Changing an antibody Fv against a RelE/ParE family toxin

The target was a type II toxin-antitoxin system RelE/ParE family toxin from Pseudomonadota.

Target sequence: MTFSVTLSPAAEDDLLHLQEFLLQRARHREDLEIAERALRAIQTAFVTQLTQAPLIHRKAGDGKNPLRRELLIPFGGAGYLALYDILPPDRVLVLAVRHLLEQDYY

Starting antibody Fv: VH: QVELVQSGAEVKKPGESLKISCKGSGYTFMQYGMGWVRQAPGKGLEWMGIIYRRSGKARYSPSFQGQVTISADKSISTAYLQWSSLKASDTAMYYCATRLRLGLKEGYWGQGTLVTVSS VL: DIALTQPASVSGSPGQSITISCTGTSSDIIDDDYVSWYQQHPGKAPKLMIYDDSKRSSGVSNRFSGSKSGNTASLTISGLQAEDEADYYCSSYDFSLGLEVFGGGTKLTVL

This is the structural model for those sequences.
């Protein structure tokens, strides 16, 4: 058995914010396809990486809490960063999701 | 699994106000909004507008702009459709539905709320 | 301000194949976006049958298929059965409005 992964209210709000941002800027079918692939990349990363090996990703912040980690989620020329807590014995709580690079955003 | 449960049928007179609701459950971050659809008796489906869960902002079809108010209470995942002054032509079945674009591969619809406006 | 045009009715006999068309009044709506198809039986909520032009929703029979060419989307139902008798609606996203629009609907009669 592996880890169960849940989203905090703040992490859900971050993902809803991302969805609304992408939809408000969409002008063509390709924009919607890219937006869907970005959100699925995030979901897939949670399902495949955090359920199996949450401890292998880098420690967040100053590193004093070894159970608080960051997951890099590559997408396009940049990607996303997910902040999460490992909650023993078998749970992961995603705390936040943000875009990796500022220059693409607005 | 997403489930949308709507408020019960309404019988009203012209000029009365009304607010009907749609409560969602089982959402993931992939469900970003809630839409309202009207179906007059024997007629087709018409999108009235949508509301985004995060911002609470609504967008309306031109035919419905200024005619109804779409709102939400995101703390309890409930969307609302309301009229300040009902007309007989508002008699219809009203459905809520999750938005079918972006991240939604299955359509989720409420059971419908029949609104009857007659004197 | 973008409309989707469907025939008012179509009919077929059990076992036949039929096609329902959906044509945009502006080429930008059908050609530039996804089309969905809904089935609605009397007194029931609509059910999503096809999304992203041609993908079947969960639990939908492979007798239902969607396609799109230029400004026209098509729903094809093969091996017609009595239970297929219903109203069918296409839907697409209007980027200028930021909203979806429905076609006028097609009543399918199984003879």
């Amino acid at each position: 058995m592996t880890f169960s992964v849940t989203l905090s209210p703040a992490a859900e709000d971050d993902l809803l914010h991302l969805q609304e941002f992408l939809l408000q800027r969409a002008r063509h079918r390709e924009d919607l396809e890219i937006a869907e692939r970005a959100l699925r990349a995030i979901q897939t990363a949670f399902v495949t990486q955090l359920t199996q090996a949450p401890l292998i990703h880098r420690k967040a912040g100053d590193g004093k809490n070894p159970l608080r980690r960051e997951l890099l989620i590559p997408f396009g020329g940049a990607g996303y960063l997910a902040l999460y807590d490992i909650l023993p014995p078998d749970r992961v709580l995603v705390l936040a999701v943000r875009h990796l690079l500022e220059q693409d955003y607005y | 699994q997403v489930e949308l449960v709507q408020s019960g049928a309404e019988v009203k007179k012209p000029g009365e106000s009304l607010k009907i609701s749609c409560k969602g459950s089982g959402y993931t971050f992939m469900q970003y909004g809630m839409g309202w659809v009207r179906q007059a008796p024997g007629k087709g489906l018409e999108w009235m507008g949508i509301i985004y869960r995060r911002s609470g902002k609504a967008r309306y079809s031109p035919s419905f702009q200024g005619q109804v108010t779409i709102s939400a209470d995101k703390s309890i995942s409930t969307a609302y459709l309301q009229w300040s002054s009902l007309k007989a032509s508002d008699t219809a079945m009203y459905y809520c539905a999750t938005r079918l674009r972006l991240g939604l591969k299955e359509g989720y619809w409420g059971q419908g709320t029949l609104v009857t406006v007659s004197s | 301000d973008i409309a989707l045009t469907q025939p008012a009715s179509v009919s077929g006999s059990p076992g036949q194949s039929i096609t329902i068309s959906c044509t945009g009044t502006s080429s930008d709506i059908i050609d530039d976006d996804y089309v969905s198809w809904y089935q609605q039986h009397p007194g029931k909520a609509p059910k999503l049958m096809i999304y992203d032009d041609s993908k079947r929703s969960s639990g939908v029979s492979n007798r239902f298929s969607g396609s799109k060419s230029g400004n026209t989307a098509s729903l094809t139902i093969s091996g017609l059965q009595a239970e297929d008798e219903a109203d069918y609606y296409c839907s697409s996203y209007d980027f200028s409005l930021g909203l979806e629009v429905f076609g006028g609907g097609t009543k399918l009669t199984v003879l």

All structures and binding effects described here were predicted rather than measured, and experiments might show something different.

The first mutant, H:K105E in CDR-H3, left predicted binding about the same. (H: and L: mark the antibody's heavy and light chains, target residues have no prefix, and each chain is numbered sequentially.) The starting design could not be placed reliably on the toxin, and the new glutamate found no consistent partner, which may explain why reversing the charge mattered so little. The starting sequence remained the working design.

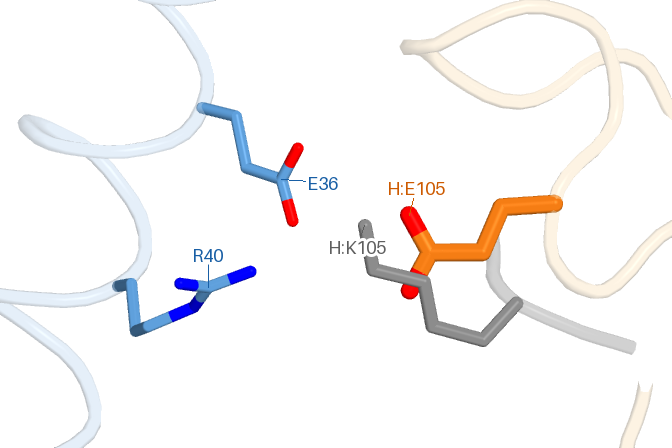
H:K105E is shown with target Glu36 and Arg40, with the old side chain in gray, the new one in orange and target residues in blue. Each close-up shows one of several predicted models, with close polar atoms joined by dashes; a bond that most other predictions lack is treated as absent in the text.

L:F95H, in CDR-L3, was disfavored by the calculation and was dropped. It exchanged a hydrophobic ring for a smaller, more polar one, but neither version had a dependable binding geometry, so no particular contact explained the loss.

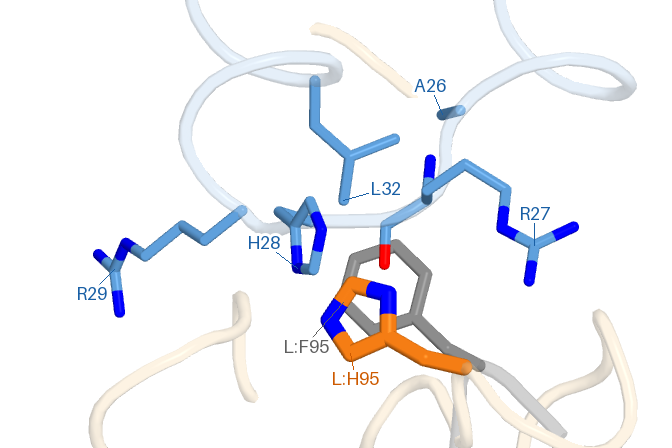
L:F95H is shown with target Ala26, Arg27, His28, Arg29 and Leu32.

With H:Y52R in CDR-H2, predicted binding was weaker. A flexible, positively charged side chain replaced an aromatic one. The ring may have been useful, though the antibody's placement was uncertain both before and after. The tyrosine stayed.

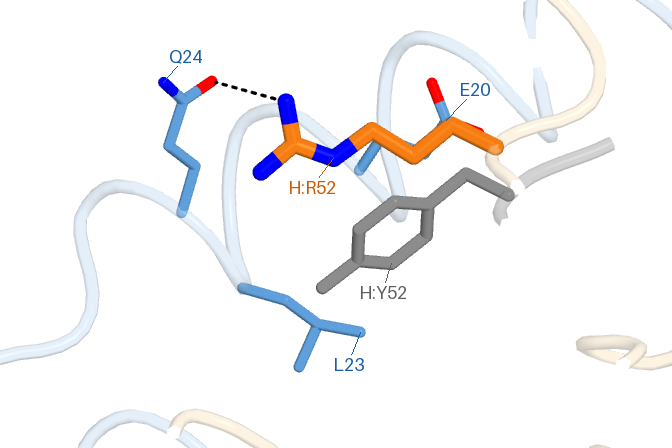
H:Y52R appears alongside target Glu20, Leu23 and Gln24.

L:Y34H, in CDR-L1, made no appreciable difference to the calculation and was not kept. Histidine preserves a ring and the ability to form hydrogen bonds, but the complex remained too poorly defined to show whether either mattered.

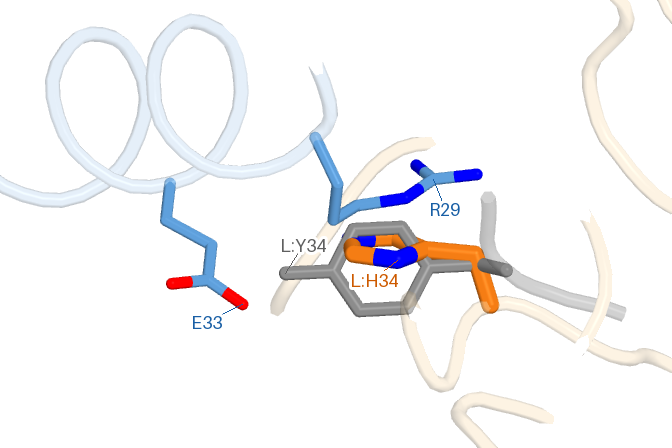
L:Y34H is drawn with target Arg29 and Glu33.

H:R54H, in CDR-H2, brought a predicted gain and became the working design. The antibody now took up a well-defined position, with H:His54 hydrogen-bonding to Asp13 and resting against Leu16 and His17 on a target helix. A compact ring with polar nitrogens plausibly suited this mixed polar and hydrophobic patch better than a long arginine, although there were no trustworthy arginine contacts to compare.

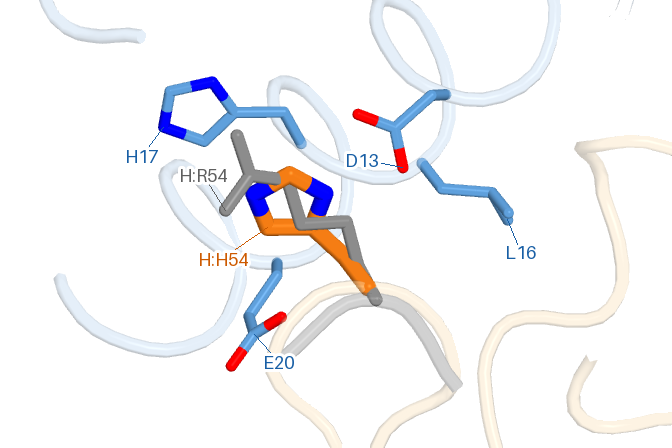
H:R54H is shown with target Asp13, Leu16, His17 and Glu20.

The modelled interaction got much weaker with L:D32I in CDR-L1, and the change was discarded. The backbone of L:Asp32 had formed a hydrogen bond with the backbone of target Arg29, whereas the mutant had no settled placement. Isoleucine has the same backbone groups, so that bond alone did not explain the result. Its branched, nonpolar side chain may have disturbed the loop or suited the polar surroundings poorly.

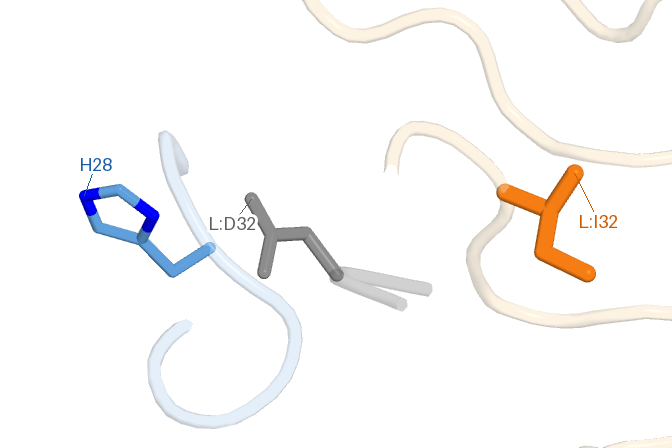
L:D32I is laid onto the earlier design's pose, with target His28 drawn.

L:Y34G/L:Y93F, in CDR-L1 and CDR-L3, produced a large predicted loss and was set aside. L:Tyr34 had lain against Arg29 and Glu33 and hydrogen-bonded to the latter, while L:Tyr93 had only grazed Leu23. Afterward the complex was no longer well defined. Removing the whole side chain at L:34 seemed the likelier cause than removing a hydroxyl at L:93, but the changes were not tested separately.

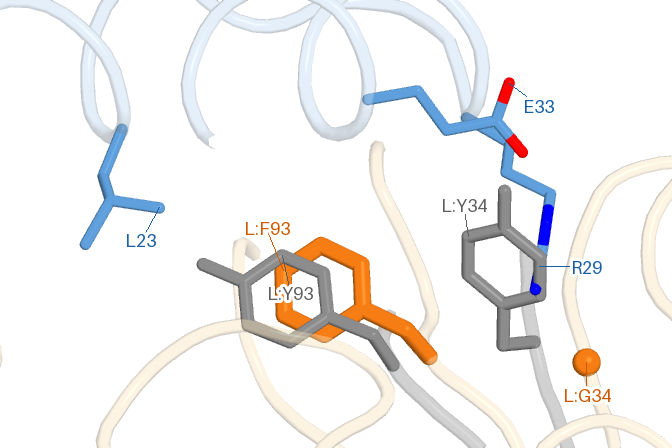
L:Y34G/L:Y93F is shown with target Leu23, Arg29 and Glu33.

L:D53Y, in CDR-L2, was neither favored nor disfavored by the calculation, and the aspartate was retained. Its salt bridge to Arg29 gave way to a faint tyrosine contact. However, neighboring L:Asp52 took up a bridge to the same arginine, and framework residue L:Lys68 no longer sat close to that like charge. These shifts may have offset the lost bridge.

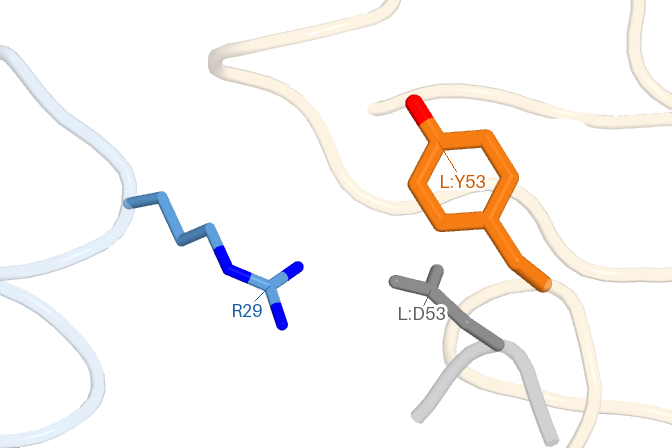
L:D53Y appears with target Arg29.

L:Y34R/L:F95A, in CDR-L1 and CDR-L3, was predicted to impair binding and was not carried forward. It removed both the tyrosine that met Arg29 and Glu33 and the phenylalanine that covered Ala26, Arg27, His28 and Leu32. The antibody adopted a different pose, in which L:Arg34 pressed against the similarly charged Arg68 and L:Ala95 merely brushed target Ser8, Pro9, Leu93 and Leu95. One or both rings probably helped hold the previous arrangement.

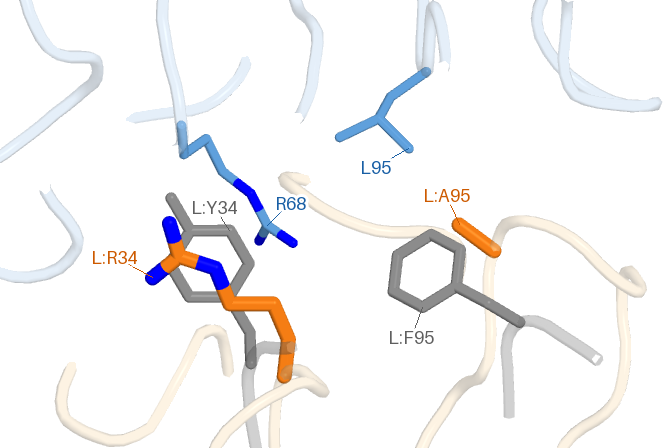
L:Y34R/L:F95A is shown with target Arg68 and Leu95, with the old binder laid onto the new pose.

With H:K105W/L:G98K, in CDR-H3 and CDR-L3, predicted binding was much stronger, and both changes entered the working design. H:Lys105 had sat near the positive charge of Arg40, and tryptophan removed that pairing without making a persistent contact itself. Where L:Gly98 had lacked a stable partner, lysine lay against Gln24 and hydrogen-bonded to the backbones of Gln24 and Ala26, despite the nearby charge of Arg27. H:Arg59 also gained a hydrogen bond to Gln24. Lysine's long reach and amino group suit exposed backbone carbonyls, but the benefit could have come from the new bonds, from reduced repulsion or from both.

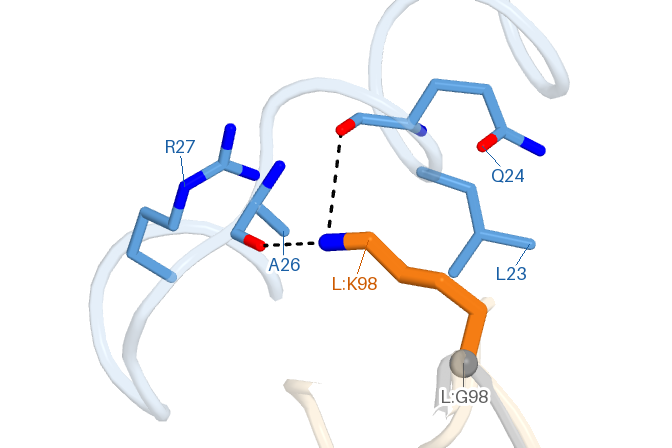
L:G98K is drawn with target Leu23, Gln24, Ala26 and Arg27.

H:Y52R/L:D31T, in CDR-H2 and CDR-L1, was strongly disfavored by the calculation and was dropped. H:Tyr52 had rested on Glu20 and Leu23, while L:Asp31 had made only marginal contact with Arg29. The mutant could not be positioned with any certainty. Since H:Y52R alone had already caused a predicted loss, it was the likelier contributor. A nearby glutamate was apparently not enough to make arginine a good fit.

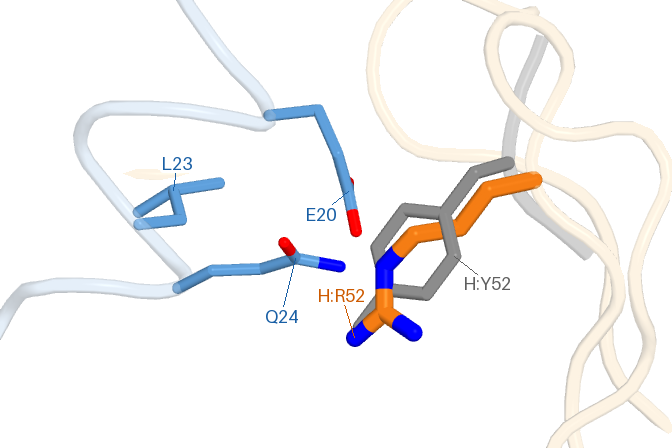
H:Y52R is shown with target Glu20, Leu23 and Gln24.

H:Y52N/L:K98R, in CDR-H2 and CDR-L3, gave a large predicted loss, leaving the working design unchanged. Asparagine scarcely reached Glu20 and lost the tyrosine's contact with Leu23. L:Arg98 still touched Gln24 and formed a salt bridge to Glu20, but lacked the lysine's bonds to the target backbone. Along CDR-H2, H:Arg53 lost its packing against Leu16, H:His54 its packing against His17, and H:Ser55 its backbone hydrogen bond to Glu20. The new salt bridge seemingly could not make up for a loosened loop, though either change may have contributed.

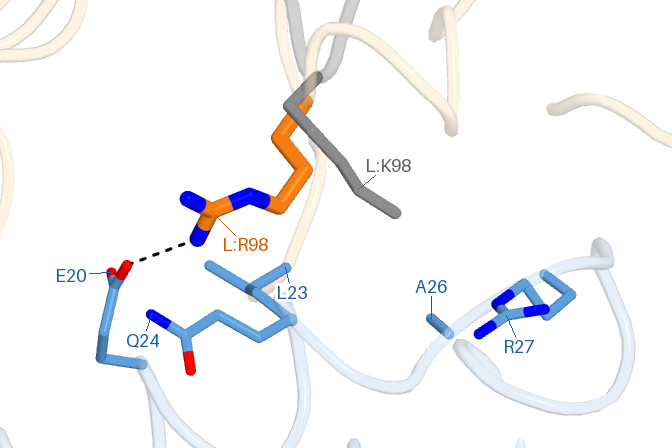
L:K98R appears with target Glu20, Leu23, Gln24, Ala26 and Arg27.

Predicted binding held about level with H:Y32F in CDR-H1, which was not adopted. Phenylalanine lay against Gln19 and Leu23 just as tyrosine had, suggesting that the hydroxyl was dispensable. Elsewhere, H:Leu102 gained contact with Glu36 and L:Asp32 with His28, while L:Tyr34 lost its hydrogen bond to Glu33.

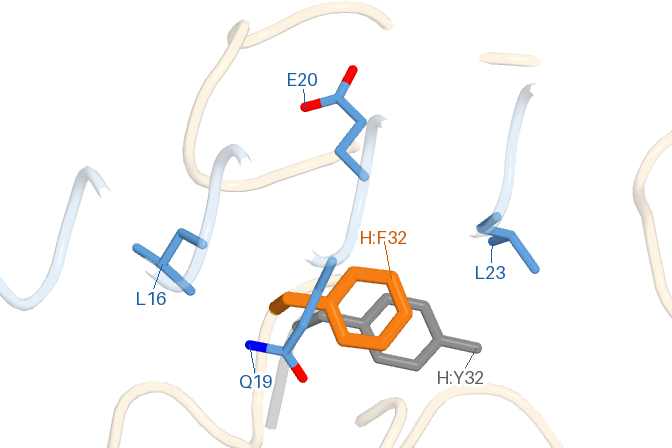
H:Y32F is shown with target Leu16, Gln19, Glu20 and Leu23.

H:L104F, in CDR-H3, left the modelled interaction essentially unchanged, so the leucine stayed. It had touched target Leu32, whereas phenylalanine made no lasting contact. H:Leu102 picked up the packing against Leu32, perhaps compensating, and H:Arg101 stopped packing against Glu36. A larger hydrophobic side chain offered no evident advantage here.

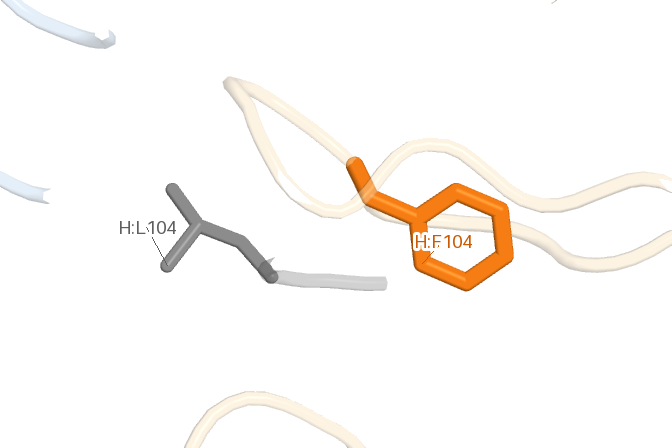
H:L104F is shown with the old binder laid onto the new pose and no target residue near enough to draw.

H:R101L, also in CDR-H3, was predicted to improve binding and joined the working design. Arginine had lain against Glu36 and formed a salt bridge with it, but had also been close to the positive Arg40. Leucine instead nestled against Leu23, Ala35 and Leu39. H:Leu102 shifted from Ala35 and Leu39 to Glu33, and H:Tyr52 gave up contact with Leu23. In the light chain, L:Asp52 gained a salt bridge to Arg29 and L:Tyr93 met Leu32. Covering a hydrophobic patch and relieving repulsion were apparently worth more than the arginine's salt bridge.

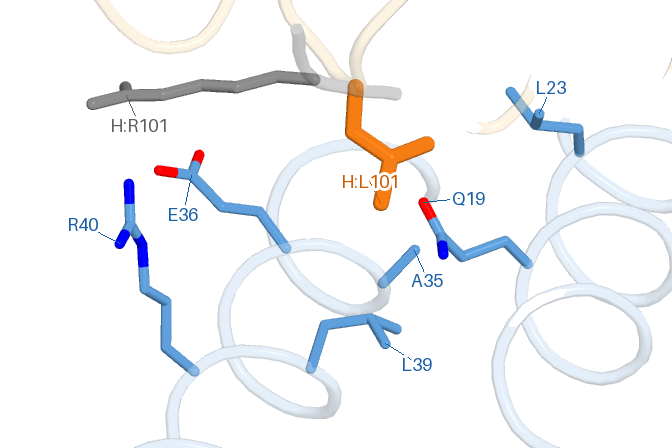
H:R101L is drawn with target Gln19, Leu23, Ala35, Glu36, Leu39 and Arg40.

With H:Y52N/L:D53Q, in CDR-H2 and CDR-L2, the modelled interaction got far weaker, and neither change was kept. H:Tyr52 had packed against Glu20 and hydrogen-bonded to Gln24, but asparagine only skimmed Glu20. H:Arg53 again lost Leu16, and H:Ser55 lost its hydrogen bonds to Glu20. Glutamine at L:53 gave up the salt bridge to Arg29, although L:Tyr34 gained contact with that residue. Losing this bridge had been tolerated in L:D53Y, and both mutants containing H:Y52N had loosened CDR-H2, so the missing tyrosine was the more probable cause.

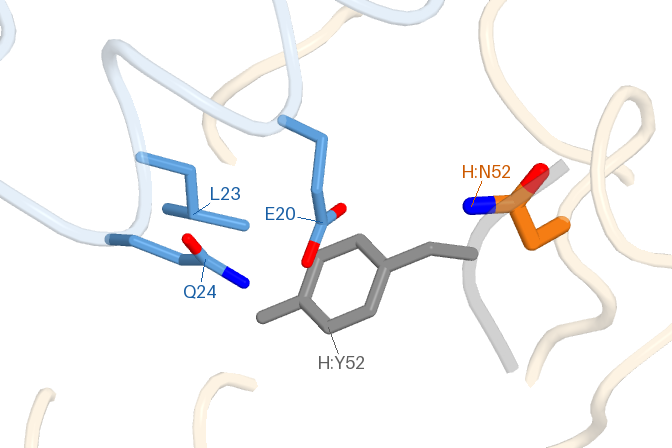
H:Y52N appears with target Glu20, Leu23 and Gln24.

H:Y32D, in CDR-H1, was disfavored by the calculation and was discarded. Aspartate touched Gln19 and Leu23 as tyrosine had, so the contact partners alone did not explain the loss. Because phenylalanine had been tolerated, the likely preference was for a broad, uncharged ring over a small carboxylate beside the hydrophobic Leu23.

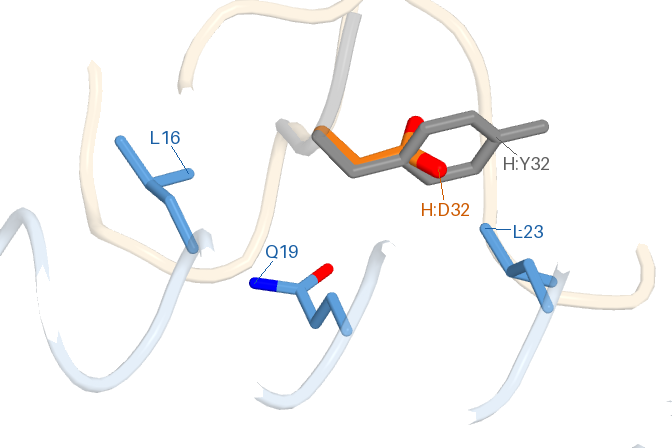
H:Y32D is shown with target Leu16, Gln19 and Leu23.

The best design overall carried H:R54H/H:R101L/H:K105W/L:G98K. Its predicted binding was far stronger than that of the starting design, and its interface was modelled with confidence.

Final antibody Fv: VH: QVELVQSGAEVKKPGESLKISCKGSGYTFMQYGMGWVRQAPGKGLEWMGIIYRHSGKARYSPSFQGQVTISADKSISTAYLQWSSLKASDTAMYYCATRLLLGLWEGYWGQGTLVTVSS VL: DIALTQPASVSGSPGQSITISCTGTSSDIIDDDYVSWYQQHPGKAPKLMIYDDSKRSSGVSNRFSGSKSGNTASLTISGLQAEDEADYYCSSYDFSLKLEVFGGGTKLTVL

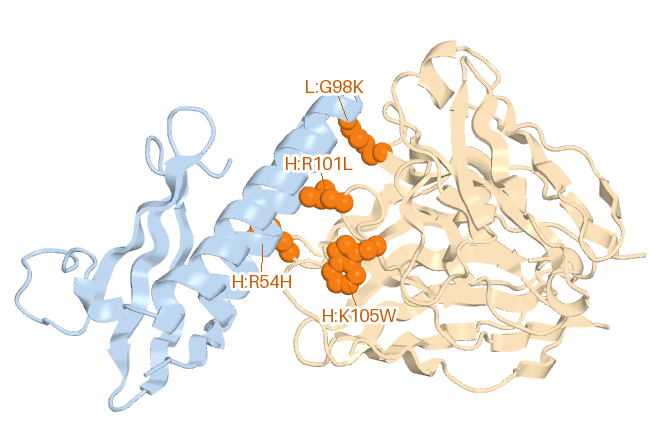
The whole final complex is shown with the target in pale blue, the binder in pale orange and the side chains that differ from the start as orange spheres.

Along the target helix running from Glu12 to Gln24, the predictions favored rings supported by hydrogen bonds. They preferred histidine to arginine at H:54, tyrosine at H:52 against Glu20 and Gln24, and either tyrosine or phenylalanine at H:32 against Gln19 and Leu23. Around these, H:Arg53 paired with Glu12, H:Ser55 with Glu20 and H:Arg59 with Gln24, although those positions were never varied. The hydrophobic patch of Leu23, Ala35 and Leu39 was better matched by leucine at H:101, with the unvaried H:Phe29 covering Leu7, Leu15 and Leu39 nearby.

Around the target loop at Ala26 to His28 and the helix after it, the favored design presented aromatic side chains at L:95 and L:34, aspartate at L:32, and acidic partners for Arg29 at L:52 and L:53, of which one appeared sufficient. Lysine at L:98 reached the target backbone, though its predicted benefit was seen only together with H:K105W.

The predictions argued against arginine or asparagine at H:52, aspartate at H:32, isoleucine at L:32 and histidine at L:95, and against stripping the rings from L:34 and L:95. The evidence on asparagine and on ring removal came only from paired changes. Positive charge near Arg40 looked worth avoiding, though reversing it at H:105 alone did not help the starting design. Overall, the calculation favored close packing and well-placed hydrogen bonds over salt bridges made at their expense.